# Side-chain replacements in a minibinder for a Paenibacillus DUF3888 protein

The target is a DUF3888 domain-containing protein from an unclassified Paenibacillus: MKKKISVVILLSSLLLSPTISADPNDKELLCKEALLTALGPTISNAVNGYYGFPQQYGLYDAEVIKIERERNGAFLFNVTVRVKTFTGPHNPPYGIETMTIAIDSAFPMVIDYKHQDEK

The starting binder has 66 residues: MVEVEEYEEDGYKIVLIKVKVPLSDKDALAEELIQELLKKGFGMMRVELVMEGDIVTSYNYFRKRA

The site on the target comprises a helical stretch from N45 to Y51, the following loop with G52, F53 and P54, and a strand from M109 to Y113, with F107 just before it. All structures and outcomes here are computed, and none has been checked by experiment. Each step makes one or more replacements in the working design, the best binder so far, and is compared with it.

## M44→P, L49→I and R63→Y

In the binder's third strand, M44 lies against target A46 and V110 and shares a backbone hydrogen bond with V110, while L49 meets target N48, F53 and P54. R63, in its fourth strand, rests on target F107 and M109. How does predicted affinity change with M44→P, L49→I and R63→Y?

It falls, and the starting design stays. No reliable bound arrangement emerges. Proline lacks an amide hydrogen and fits strands poorly, so it may disturb the backbone pairing, though the other replacements could also contribute.

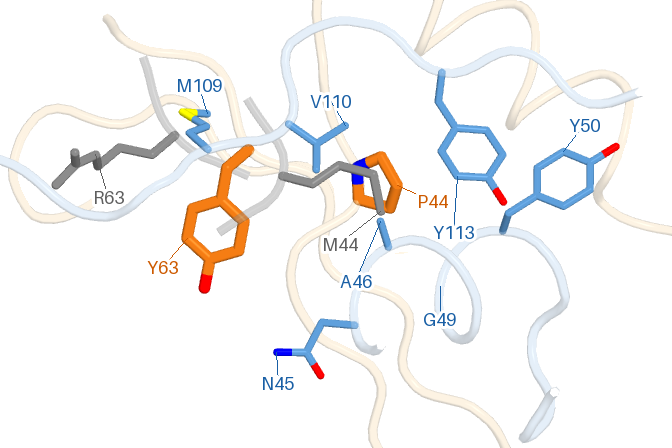
M44→P and R63→Y near target A46, M109 and V110, with old side chains in gray, new ones in orange and target residues in blue. The close-ups each come from a single predicted structure, whose polar contacts are dashed; the description keeps to bonds found in a majority of the models.

## L23→A, I34→S and L49→M

Binder loop residue L23 touches target F53, I34 in the binder's helix grazes target G49 and Y50, and L49 meets target N48, F53 and P54. What do L23→A, I34→S and L49→M do to recognition?

Predicted recognition suffers, and the variant, which cannot be placed with confidence, is dropped. Trimming two hydrophobic side chains and making another more flexible may loosen the packing, but their effects cannot be separated.

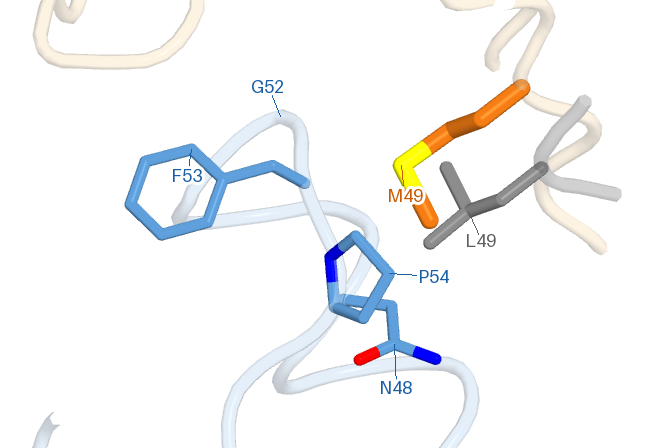
L49→M beside target N48, G52, F53 and P54.

## L49→S

Does L49→S alone, at the binder strand position facing target N48, F53 and P54, reduce binding?

Yes, predicted binding is reduced, and leucine stays. The binder's placement becomes uncertain. Serine is probably too small and polar to cover the rings of target F53 and P54.

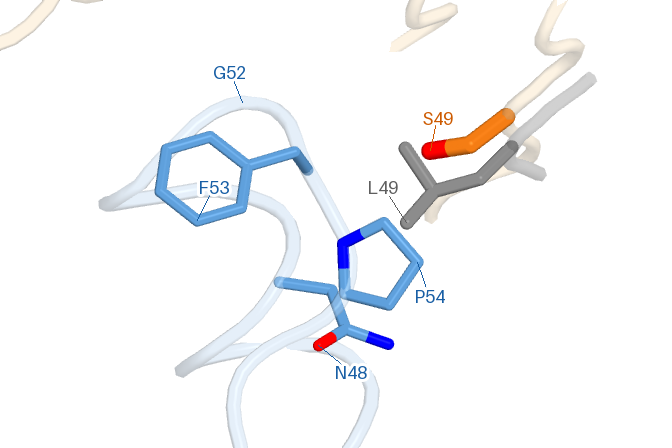
L49→S beside target N48, G52, F53 and P54.

## V21→M, F42→Y and G43→R

V21, in the binder's second strand, has no steady target contact. Its loop residue F42 skims target V110, and G43, in its third strand, skims target M109, V110 and I111. Is binding increased, decreased or unchanged by V21→M, F42→Y and G43→R?

Predicted binding is greatly increased, and all three enter the working design. M21 reaches target G52 and F53, R43 lies on target M109 and I111, and Y42 still only skims target V110. Binder A28 and S58 gain contacts with target Y50 and G52 respectively, while binder L23 loses target F53. Longer side chains plausibly fill space at both ends of the site, though no single replacement can be credited.

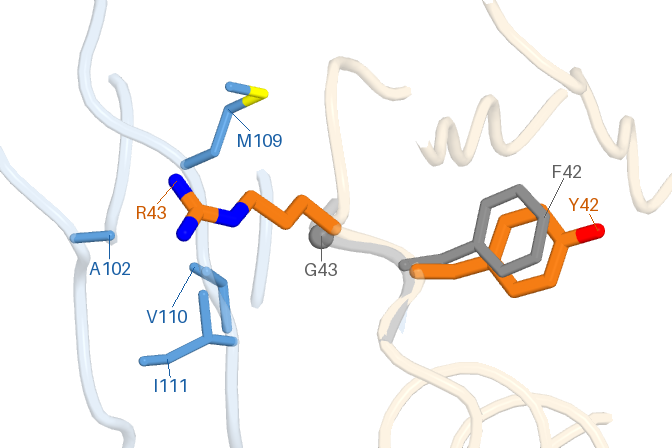
G43→R and F42→Y near target M109, V110 and I111.

## E31→L and R63→Y

E31, in the binder's helix, presses against target Y50 and hydrogen-bonds to it, while binder R63 touches target M109. Should the variant with E31→L and R63→Y be considered a downgrade from the working design?

Yes, it is a large predicted downgrade, with no dependable model of the complex. Leucine cannot keep the hydrogen bond, which is one likely cause, although the tyrosine may also fit badly.

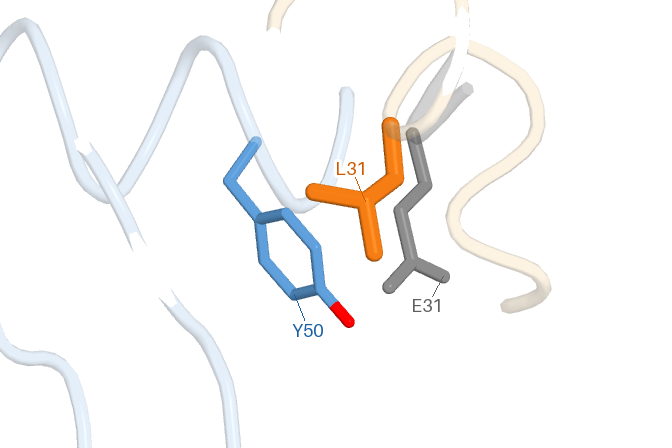
E31→L beside target Y50.

## D27→S, M44→P and M45→T

Binder loop residue D27 brushes target Y51 and F53. In the third strand, M44 touches target A46 and pairs with the backbone of target V110, while M45 grazes target N45, F107 and M109. What happens to predicted affinity with D27→S, M44→P and M45→T?

It falls sharply, and the working design stands. The binder has no clear bound position. Proline again may disrupt the strand pairing, but here too it comes with other replacements.

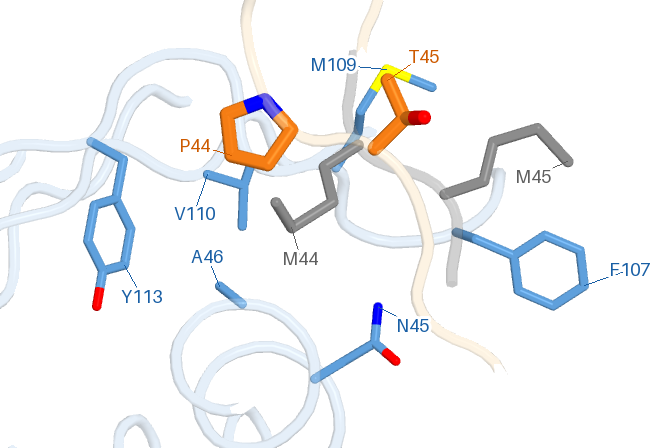
M44→P and M45→T near target A46, F107, M109 and V110.

## L49→E

Binder L49 still sits against target N48, F53 and P54. How does L49→E affect recognition of the target?

Predicted recognition suffers badly, and no trustworthy complex results. Burying a charge against nonpolar rings is probably costly. Together with the serine result, this suggests that the position needs a hydrophobic side chain, and leucine is kept.

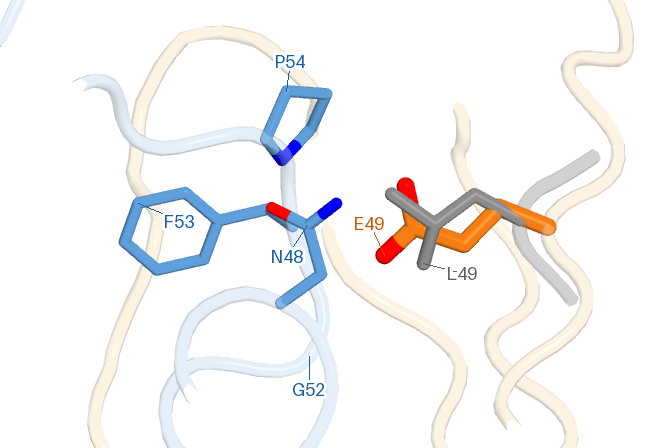
L49→E, laid onto the earlier design's pose, near target N48, F53 and P54.

## E31→D

Binder E31 both contacts target Y50 and hydrogen-bonds to it. Does E31→D reduce binding?

Yes, modelled binding weakens, so glutamate remains. D31 still touches target Y50 but loses the hydrogen bond. Aspartate has the same charge on a chain one carbon shorter, which suggests that reach matters here.

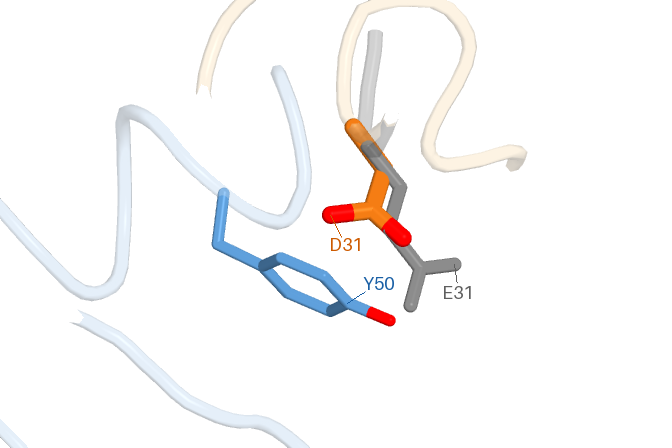
E31→D beside target Y50.

## V47→N

V47, in the binder's third strand, faces N45, N48 and G49 of the target helix. Does V47→N leave binding increased, decreased or unchanged?

Predicted binding is increased, and N47 joins the working design. It touches the same target residues, and binder N60 now settles against target G49. A small amide may suit this fairly polar surface better than valine does, although no hydrogen bond from N47 to the target appears.

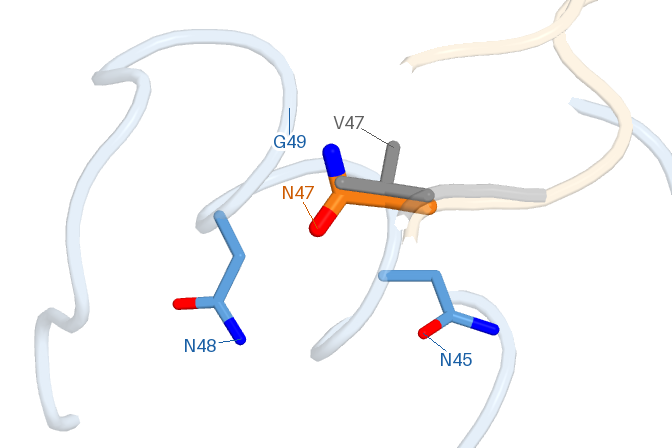
V47→N against target N45, N48 and G49.

## E31→I and Q35→F

From the binder's helix, E31 hydrogen-bonds to target Y50, and Q35 to the backbone of target Y113. Do E31→I and Q35→F amount to a downgrade?

Yes, a severe one is predicted, and neither is kept. The bound arrangement is unresolved. Neither new side chain can form those hydrogen bonds, so the helix probably loses its polar anchors.

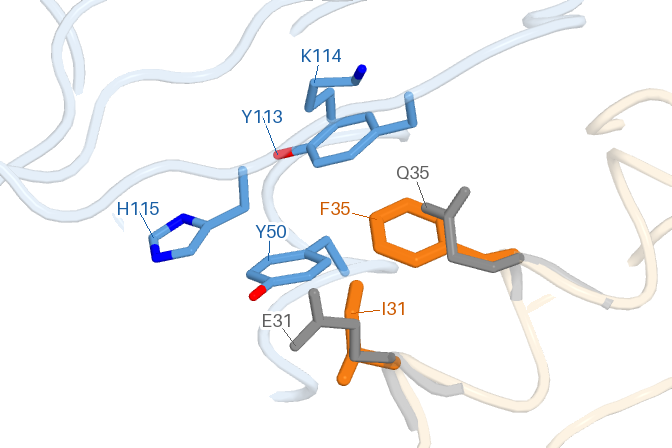
E31→I and Q35→F, laid onto the earlier design's pose, near target Y50 and Y113.

## D27→H

Binder loop residue D27 makes only glancing contact with target Y51 and F53. How does predicted affinity respond to D27→H?

It holds about steady, and the working design keeps aspartate. Histidine brushes the same residues just as lightly, so the negative charge seems to contribute little at this edge of the interface.

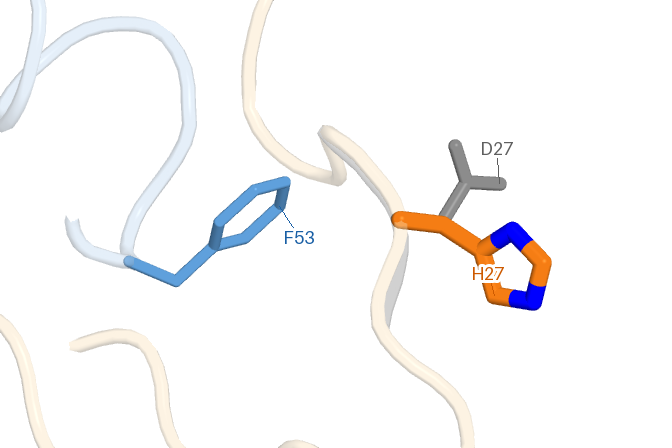
D27→H near target F53.

## R43→W

Binder R43 lies along M109 and I111 of the target strand. What effect does R43→W have on recognition?

Recognition is predicted to suffer, and arginine stays. Tryptophan touches the same pair. Binder M44 gains packing against target V110 and Y113, while binder M45 loses target F107. The rigid ring may nudge the strand, but these mixed changes do not clearly explain the decline.

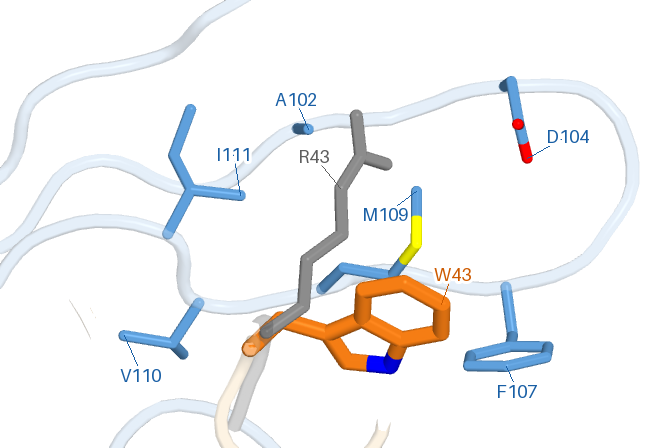
R43→W near target F107, M109, V110 and I111.

## L23→Y and D27→K

In the binder's loop, L23 now only grazes target F53 and P54, and D27 grazes target Y51 and F53. Do L23→Y and D27→K reduce binding?

No, they increase predicted binding, and both are carried forward. Y23 rests against target F53 and P54, while K27 stays as peripheral as the aspartate. Packing between rings is a plausible reason, although the tyrosine is not tested alone.

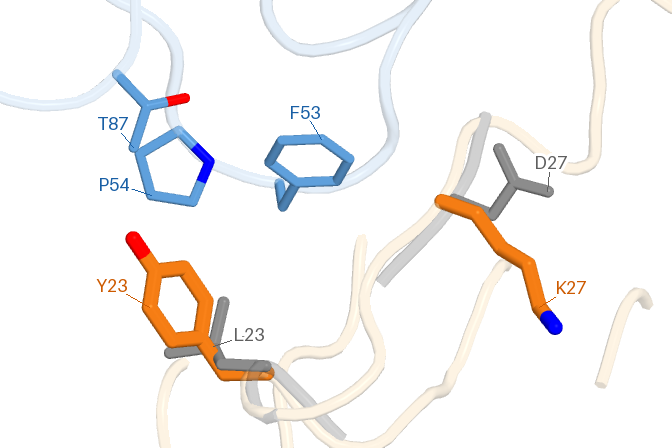
L23→Y and D27→K near target F53, P54 and T87.

## N47→Q and R63→I

Binder N47 contacts target N45, N48 and G49, and binder R63 covers target F107 and M109. With N47→Q and R63→I, is binding increased, decreased or unchanged?

Computed binding is greatly decreased, and the pair is set aside. No convincing complex forms in the model. Glutamine may be too long for the space against the helix, or isoleucine too short to stand in for arginine, or both.

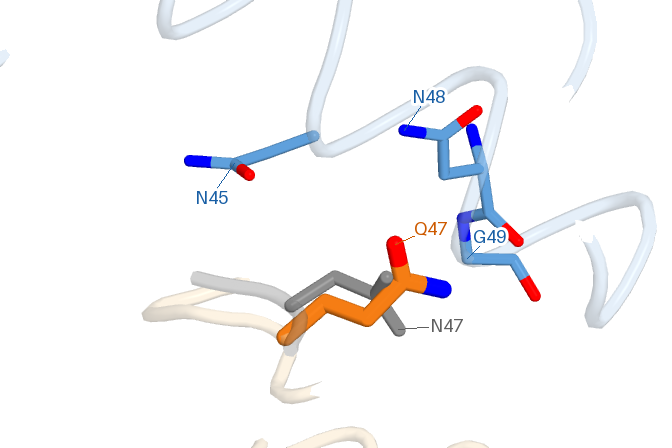
N47→Q beside target N45, N48 and G49.

## K26→F and Q35→W

Binder loop residue K26 leans on target F53, and binder Q35 hydrogen-bonds to the backbone of target Y113. Is the variant with K26→F and Q35→W a downgrade?

Yes, it is predicted to be far weaker, and the working design is retained. The variant's position on the target is uncertain. Tryptophan probably cannot reproduce glutamine's bonding geometry, and either new ring could crowd the interface.

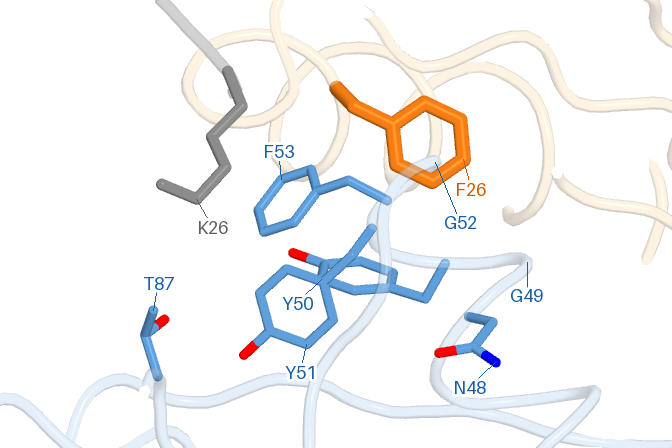
K26→F, laid onto the earlier design's pose, near target Y51, G52 and F53.

## K27→R and R46→N

Binder K27 lightly touches target Y51 and F53, and R46, in the binder's third strand, just reaches target N45. What change in predicted affinity follows K27→R and R46→N?

It falls steeply, and neither replacement is adopted. The binder shifts on the target: R27 brushes only target F53, N46 has no lasting contact, and Y23 loses its packing on target F53. The faint original contacts do not explain so large an effect, though the shift may account for some of it.

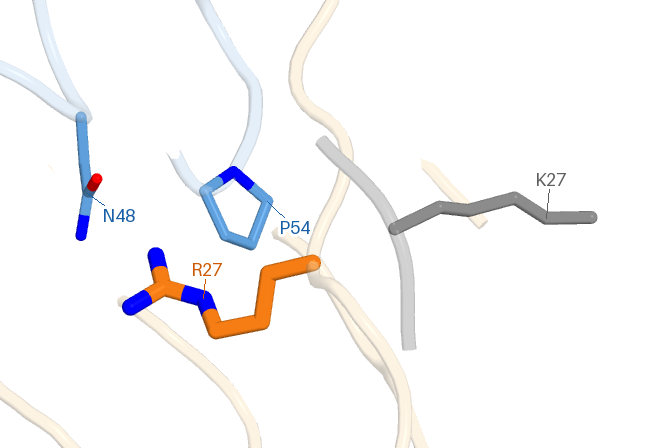
K27→R, with the old binder laid onto the new pose, shown with target N48 and P54.

## A28→P and N47→S

Binder loop residue A28 nestles against target Y50 and Y51, while binder N47 meets target N45, N48 and G49. How does recognition fare with A28→P and N47→S?

Predicted recognition suffers, and the working design is unchanged. P28 keeps target Y50 but loses Y51. S47 hydrogen-bonds to the backbone of target N45 and G49, and binder M44 gains packing on target V110. Lost packing or a proline-stiffened loop may outweigh the new bonds.

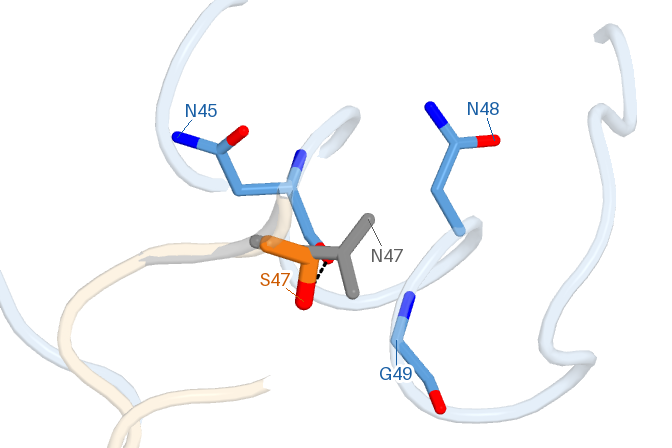
N47→S beside target N45, N48 and G49.

## The resulting design

The best design carries V21→M, L23→Y, D27→K, F42→Y, G43→R and V47→N. Its interface is modelled with confidence, and it is predicted to bind far better than the start.

Its sequence is: MVEVEEYEEDGYKIVLIKVKMPYSDKKALAEELIQELLKKGYRMMRNELVMEGDIVTSYNYFRKRA

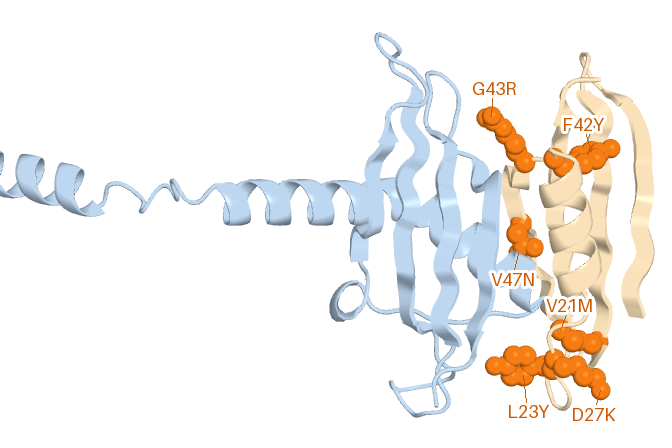
The whole final complex, with the target in pale blue, the binder in pale orange and side chains that differ from the start as orange spheres.

## What this target wants from a binder

Around the target's G52, F53 and P54 loop, the predictions favor generous nonpolar cover. Leucine at binder position 49 has the clearest support, since serine and glutamate each do worse alone. Binder M21 and Y23, each introduced with other replacements, extend the cover alongside K26 and V56.

Along the target helix, they favor polar groups of suitable length. Glutamate at binder position 31 makes a hydrogen bond to target Y50 that aspartate misses, and asparagine at 47 outranks valine. Binder A28 and I34 also flank target Y50, and binder N60 bonds to the backbone of target G49.

At the target strand, the favored design pairs the backbone of binder M44 with target V110, bonds binder Q35 to the backbone of target Y113, and lays binder L38 across target I111 to Y113. Long, flexible arginines at binder positions 43 and 63 cover target M109 and its neighbours, and arginine outranks tryptophan at 43.

On the less certain evidence of combined replacements, the predictions argue against proline at binder position 44, hydrophobic residues at 31 and 35, and giving up R46 or R63. Binder position 27 tolerates histidine or lysine. Overall, they favor adding packing at the edges of the site while preserving the central hydrogen bonds and binder L49.